# Substitutions in a nanobody against a bacterial ferredoxin family protein

Target, a bacterial ferredoxin family protein: MKEWRGIPREEIDWCPTIDVEKCSGCRACVEFCPNDVLDFDEAAGKARVKNPFNCVVECRACAKLCPVDAIDFPDEKKFTSFIKEKLARKGEK

Starting nanobody, numbered sequentially rather than by an antibody scheme: QLQLVESGGGLVQAGGSMRLSCAASRNIINYSVGWHRQAPGKQRELVAKIIYEYTKYADSVKGRFTISRDNTKNTVYLQMNSLKVEDTAVYYCAARDLYYLPDYWGQGTQVTVSS

Structure prediction before any mutation:
């Protein structure tokens, strides 16, 4: 099982979220990401998340790339708290 | 803010099947949704989780349970097949907002498997 800082990757909810109303269907994010996180929903004409746990934790590159700002990631403050809690529980035996 | 209501529980004979539903009060496409269960005297455990197209199952239910969702109905399902007495528990639906990360929980639905 893949881990990040000793936490199983699947316990870390770091992945992009897509505002489908803003998404223009340009495919830039799908073609850019080397980790197969995103694919294109042909029926909707929009990007979608396919493999959320392939996303590199703390990577935001596809959000920076999106020309219409349709992609977000977890709030930095909330994510920091989430990870601190996970690490505290790991230290408890 | 987000309300989750479980339904579909009840009494079933071992070897039988049952489908649980978790209806959300709003769109949950950008939520991580899971089913948890708690048997008397035991700790609550994750049964199944769905986040976008990804699913994960507890080892004890793999091959017997299937989580799925219908985003047009804001509903997540747990199809439970080949039920065993040890599957008896209160089943809870839980959801986590993928941006803000707070958890929301339903009130639970009882599943009782009789031999």
């Amino acid at each position: 099982m893949k881990e990040w800082r000793g936490i199983p990757r699947e316990e870390i909810d770091w992945c992009p979220t897509i505002d489908v109303e803003k998404c223009s269907g340009c495919r830039a994010c799908v073609e850019f990401c080397p980790n197969d996180v995103l694919d294109f929903d042909e029926a909707a004409g929009k990007a979608r998340v396919k493999n959320p746990f392939n996303c590199v934790v703390e990577c935001r590159a596809c959000a920076k790339l999106c020309p219409v700002d349709a992609i977000d990631f977890p709030d930095e403050k909330k994510f920091t708290s989430f990870i601190k809690e996970k690490l505290a529980r790991k230290g408890e035996k | 803010q987000l309300q989750l209501v479980e339904s579909g529980g009840g009494l079933v004979q071992a070897g039988g099947s049952m489908r649980l539903s978790c209806a959300a009060s709003r769109n949950i496409i950008n939520y991580s949704v899971g089913w948890h269960r708690q048997a008397p005297g035991k700790q609550r455990e994750l049964v199944a989780k769905i986040i976008y197209e990804y699913t994960k199952y507890a080892d004890s239910v793999k091959g017997r349970f299937t989580i799925s969702r219908d985003n047009t109905k804001n509903t997540v399902y747990l199809q439970m097949n080949s039920l065993k007495v040890e599957d008896t528990a209160v089943y809870y639906c839980a959801a986590r907002d993928l941006y803000y990360l707070p958890d929301y929980w339903g009130q639970g639905t009882q599943v009782t498997v009789s031999s």

All structures and binding outcomes here are computed predictions, not measurements.

## Trial 1: Y54E

Q: Binder Tyr54, in CDR2, hydrogen-bonds to target Glu10 and rests against Glu10, Pro52 and Phe53. What affinity change is expected from Y54E?

A: None to speak of, so the starting design remains the running best. Glu54 loses target Glu10 but still meets Pro52 and Phe53, while binder Lys56 settles against Glu10 and Phe53, perhaps compensating.

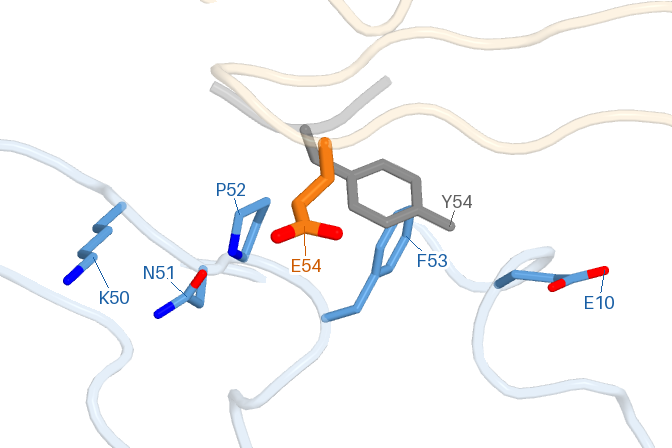
Y54E, with the old side chain gray, the new one orange, and target Glu10, Pro52 and Phe53 blue. These views use one predicted model apiece and draw its polar contacts as dashes; the description keeps to bonds found in a majority of the models.

## Trial 2: E53D

Q: Binder Glu53, in CDR2, only grazes target Val49 and Lys50. Is E53D predicted to outperform the running best?

A: No, it performs on par and is set aside. Asp53 merely brushes target Arg48, suggesting a peripheral position.

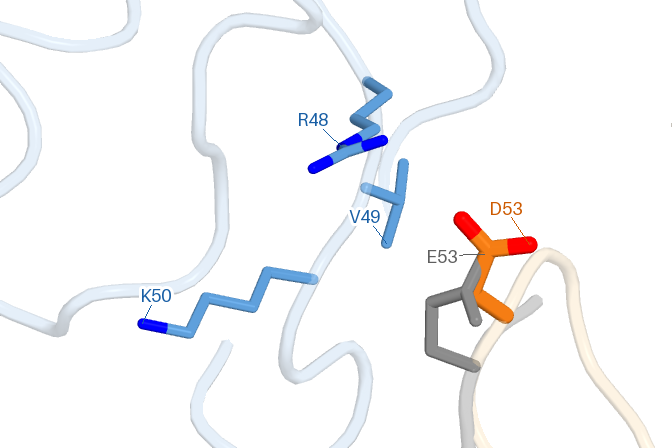
E53D beside target Arg48, Val49 and Lys50.

## Trial 3: I51A

Q: Binder Ile51, in CDR2, lies against target Pro52 and Phe53. Is I51A modelled as affinity-enhancing, affinity-reducing or neutral?

A: Strongly affinity-reducing in the prediction, so Ile51 stays. No reliable bound arrangement emerges. Alanine is probably too small to cover this hydrophobic patch.

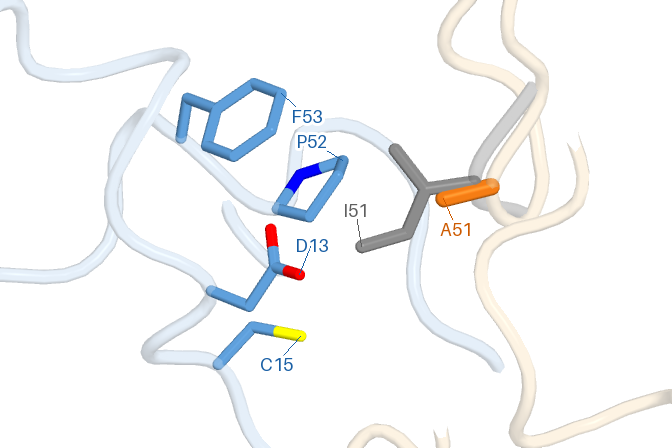
I51A laid onto the earlier design's pose, near target Pro52 and Phe53.

## Trial 4: S32R

Q: Binder Ser32, in CDR1, just reaches target Asp13. What does S32R do to predicted binding?

A: It impairs it, and is dropped. The variant cannot be placed with confidence. Arginine's charge should suit aspartate, but its length may not fit here.

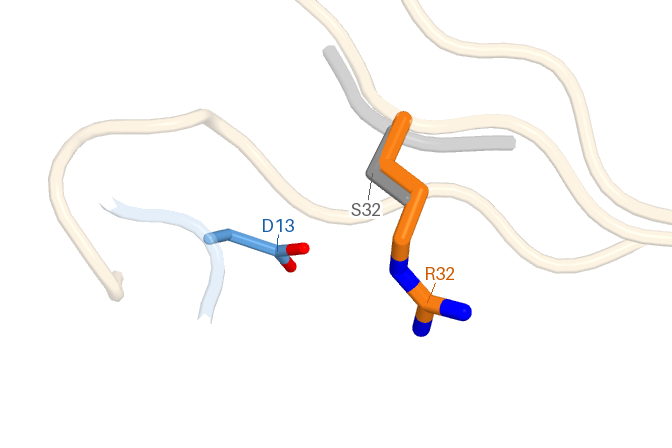
S32R beside target Asp13.

## Trial 5: L98N

Q: Binder Leu98, in CDR3, sits against target Asp13 and Thr17. How does L98N compare with the running best in predicted affinity?

A: It falls far short, so Leu98 stays. The bound arrangement becomes uncertain. Asparagine is similar in size but polar, which suggests that this spot needs a nonpolar surface.

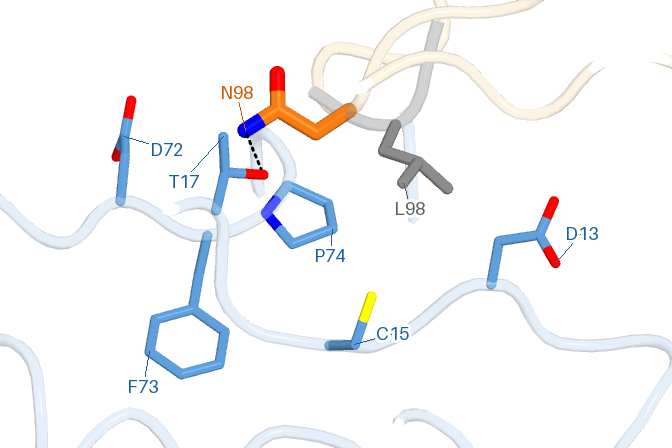
L98N with target Asp13, Cys15 and Thr17.

## Trial 6: R96I

Q: Binder Arg96, in CDR3, forms a salt bridge with target Asp13. What is the call on R96I: keep, cut or indifferent?

A: Cut; predicted binding worsens. There is no trustworthy pose to inspect, but isoleucine cannot form a salt bridge, a likely cause.

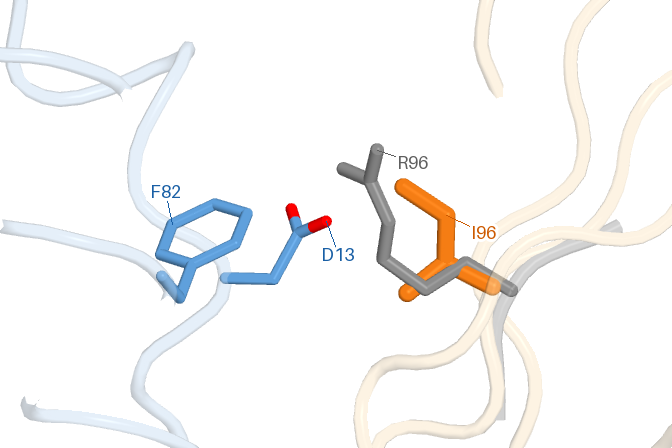
R96I with target Asp13 and Phe82.

## Trial 7: S32Y

Q: Binder Ser32 still makes only glancing contact with target Asp13. What affinity change is expected from S32Y?

A: A large predicted decrease, and the substitution is discarded. As with arginine, no convincing complex results, pointing to limited room for bulky side chains.

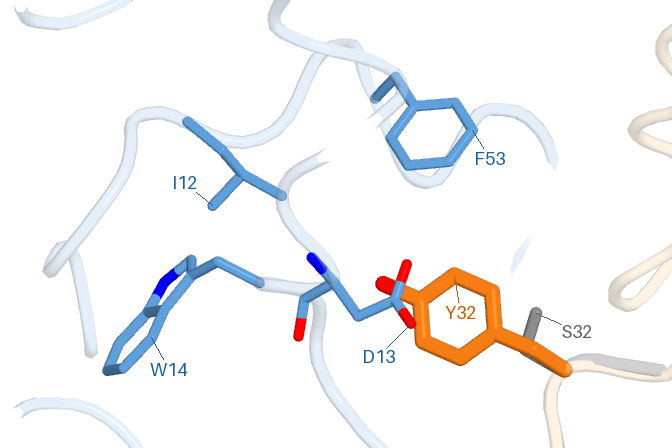
S32Y laid onto the earlier design's pose, near target Ile12, Asp13, Trp14 and Phe53.

## Trial 8: S32N

Q: S32N replaces the same binder serine, on the fringe of target Asp13, with asparagine. Is it predicted to outperform the running best?

A: Yes, and it becomes the running best. Asn32 nestles against target Asp13 and hydrogen-bonds to it, although binder Lys49 loses its salt bridge to that residue. Binder Lys56 also leans onto target Glu10. Asparagine seems long enough to reach the carboxylate without the bulk of arginine or tyrosine.

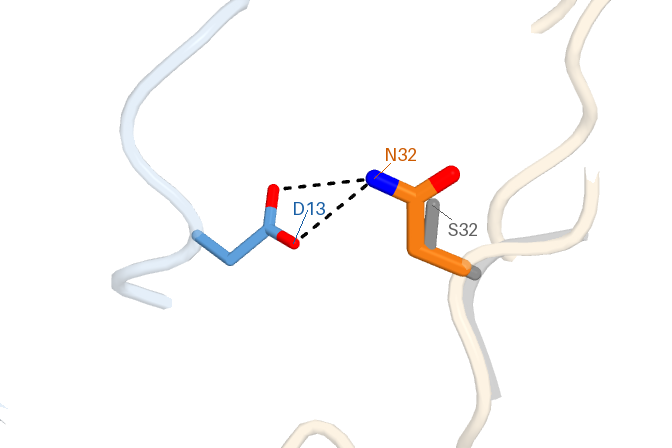
S32N beside target Asp13.

## Trial 9: Y99K

Q: Binder Tyr99, in CDR3, lies along target Asp72, Phe73, Pro74 and Asp75, sharing a backbone-to-backbone hydrogen bond with Asp75. Is Y99K modelled as affinity-enhancing, affinity-reducing or neutral?

A: Affinity-enhancing in the prediction, and it joins S32N in the running best. Lys99 keeps the backbone bond and trades most of the ring's packing for a salt bridge with target Asp72. Binder Tyr100 now meets target Asp75, while binder Tyr54 loses its hydrogen bond to target Glu10. Positive charge probably suits this acidic loop.

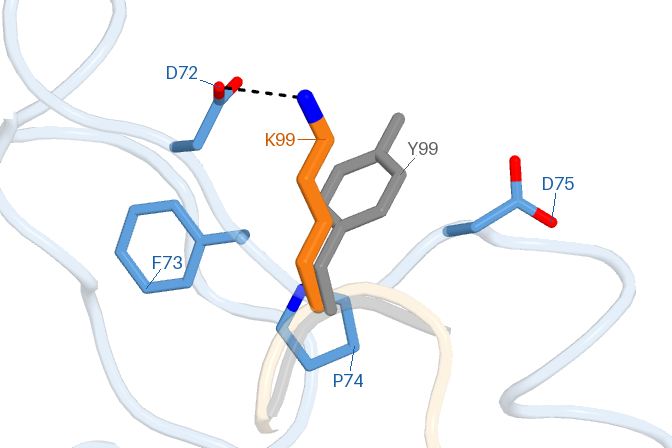
Y99K along target Asp72 to Asp75.

## Trial 10: R96N/Y100R

Q: In the binder's CDR3, Arg96 forms a salt bridge with target Asp13 and touches Phe82, while Tyr100 rests on target Asp75. What does R96N/Y100R do to predicted binding?

A: It severely impairs it, and both substitutions are dropped. Asn96 hardly reaches target Asp13, and Arg100 only skims target Lys78. The lost salt bridge is a plausible contributor, given R96I, but the two effects cannot be separated.

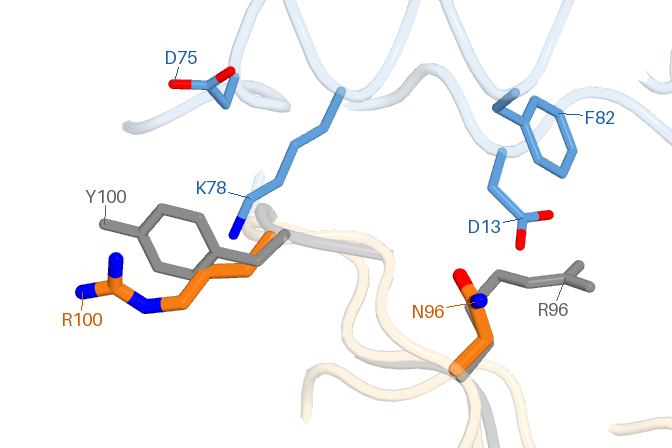
R96N/Y100R with target Asp13, Asp75, Lys78 and Phe82.

## Trial 11: Y52M/E53G

Q: Binder Tyr52, in CDR2, hydrogen-bonds to the backbone of target Pro16 and contacts Val49 and Pro52. Binder Glu53 grazes target Arg48 and Lys50. How does Y52M/E53G compare with the running best in predicted affinity?

A: It matches closely and is not adopted. Met52 lies against target Cys15, Thr17 and Val49, and Gly53 scarcely reaches Val49. Binder Lys99 gains a hydrogen bond to the backbone of target Phe73. The new contacts may offset those lost.

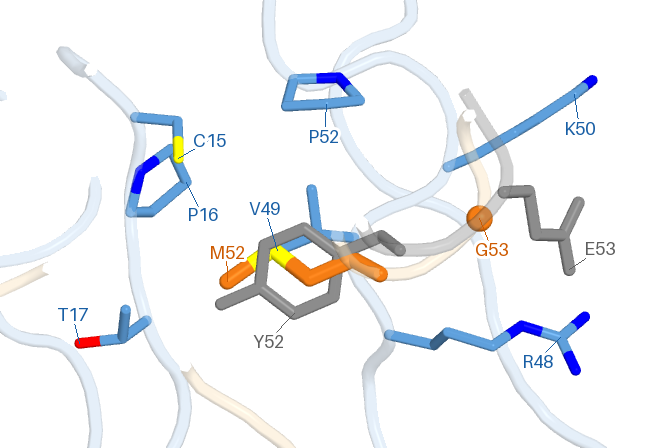
Y52M/E53G with target Cys15, Pro16, Thr17, Val49 and Pro52.

## Trial 12: Y52F/P102S

Q: Binder Tyr52 still bonds to target Pro16 and contacts Val49 and Pro52. Binder Pro102, in CDR3, has no lasting target contact. Is Y52F/P102S a keep, a cut or indifferent?

A: Keep; predicted binding improves, and both enter the running best. Phe52 retains target Val49 and Pro52 without the hydrogen bond, so the hydroxyl appears dispensable. Ser102 stays off the interface, while binder Tyr54 and Tyr100 gain contact with target Glu10 and Lys78, respectively. The loops may settle differently, but neither substitution can be credited alone.

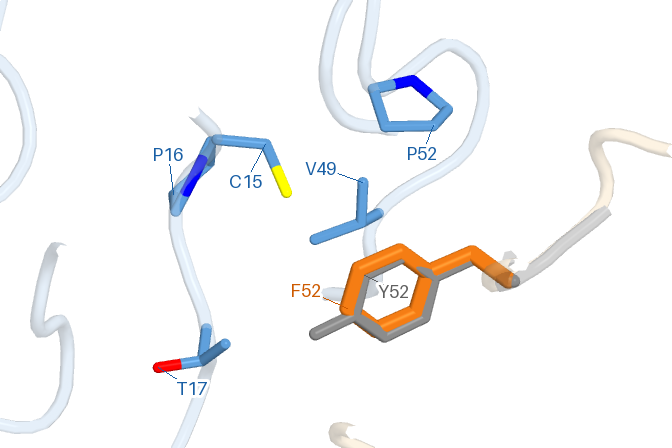
Y52F with target Pro16, Val49 and Pro52.

## Trial 13: R96Y/K99H

Q: Binder Arg96 and Lys99 form salt bridges with target Asp13 and Asp72, respectively. What affinity change is expected from R96Y/K99H?

A: A large predicted decrease, so neither is kept. Tyr96 touches only target Phe82. His99 hydrogen-bonds to target Asp72 and the backbones of Phe73 and Asp75. These bonds apparently cannot make up for the lost charge pairing, though each substitution's share is unknown.

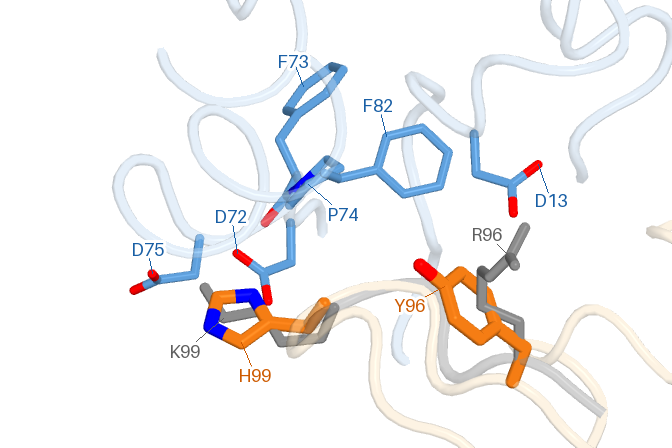
R96Y/K99H with target Asp13, Asp72, Asp75 and Phe82.

## Trial 14: K56G/K99Y

Q: Binder Lys56, in CDR2, pairs its charge with target Glu10, as binder Lys99 does with target Asp72. Is K56G/K99Y predicted to outperform the running best?

A: No, it underperforms, and both lysines stay. Gly56 loses touch with the target, and Tyr99 lies along target Phe73 to Asp75 without a salt bridge. Undoing Y99K probably contributes, while the cost of K56G alone is unresolved.

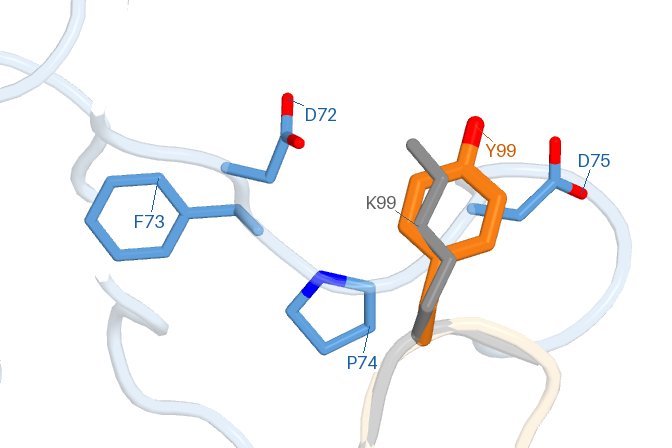
K99Y along target Asp72 to Asp75.

## Trial 15: N30Y/L101M

Q: Binder Asn30, in CDR1, touches target Thr17, and binder Leu101, in CDR3, sits against target Phe79 and Phe82. Is N30Y/L101M modelled as affinity-enhancing, affinity-reducing or neutral?

A: Affinity-reducing in the prediction, so it is dropped. Both positions keep their partners, with Tyr30 adding target Ile18, including a hydrogen bond to its backbone, and Met101 adding target Pro74 and Lys78. Binder Phe52, Tyr54 and Lys99 each lose some packing, but the contacts do not clearly explain the decline.

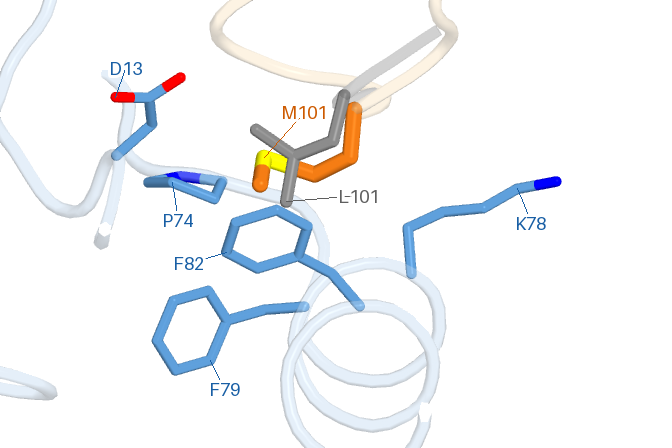
L101M with target Pro74, Lys78, Phe79 and Phe82.

## Trial 16: Y54F

Q: Binder Tyr54 now rests against target Glu10, Pro52 and Phe53. What does Y54F do to predicted binding?

A: It leaves it essentially unchanged, and Tyr54 stays. Phe54 makes the same contacts, suggesting that the hydroxyl adds little.

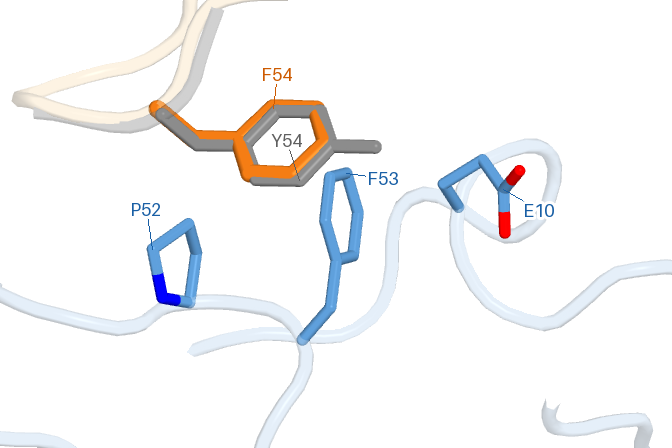
Y54F with target Glu10, Pro52 and Phe53.

## What this target wants

The overall best design carries S32N/Y52F/Y99K/P102S and is predicted to bind far better than the starting nanobody.

Its sequence: QLQLVESGGGLVQAGGSMRLSCAASRNIINYNVGWHRQAPGKQRELVAKIIFEYTKYADSVKGRFTISRDNTKNTVYLQMNSLKVEDTAVYYCAARDLKYLSDYWGQGTQVTVSS

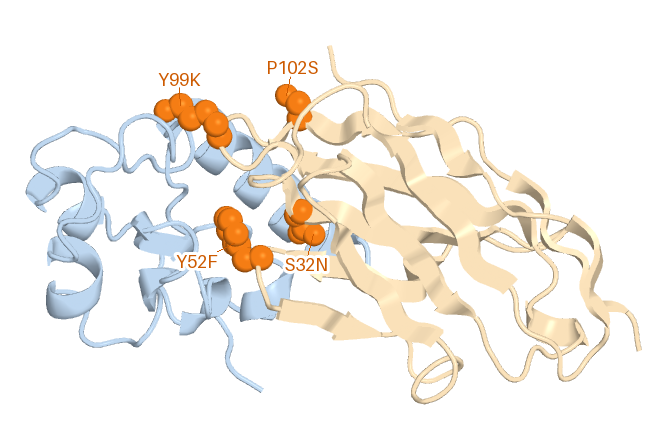
The whole final complex, with the target pale blue, the binder pale orange and the substituted side chains as orange spheres.

The predictions favor a binder that complements the target's acidic residues. Arg96 and a compact hydrogen-bond donor, Asn32, engage target Asp13. Lys99 pairs with target Asp72 while its backbone bonds to that of Asp75. Binder Lys56 pairs with target Glu10, though its separate value is untested.

They also favor hydrophobic side chains at binder Ile51, against target Pro52 and Phe53, and binder Leu98, against target Asp13 and Thr17. Binder Phe52 covers target Val49 and Pro52, and binder Leu101 covers target Phe79 and Phe82, with less direct evidence for either choice. Binder positions 53 and 54 tolerate the substitutions tried.

The predictions disfavor bulk at binder position 32, a small side chain at 51, polarity at 98 and loss of positive charge at 96. Extra contacts alone do not ensure better predicted binding.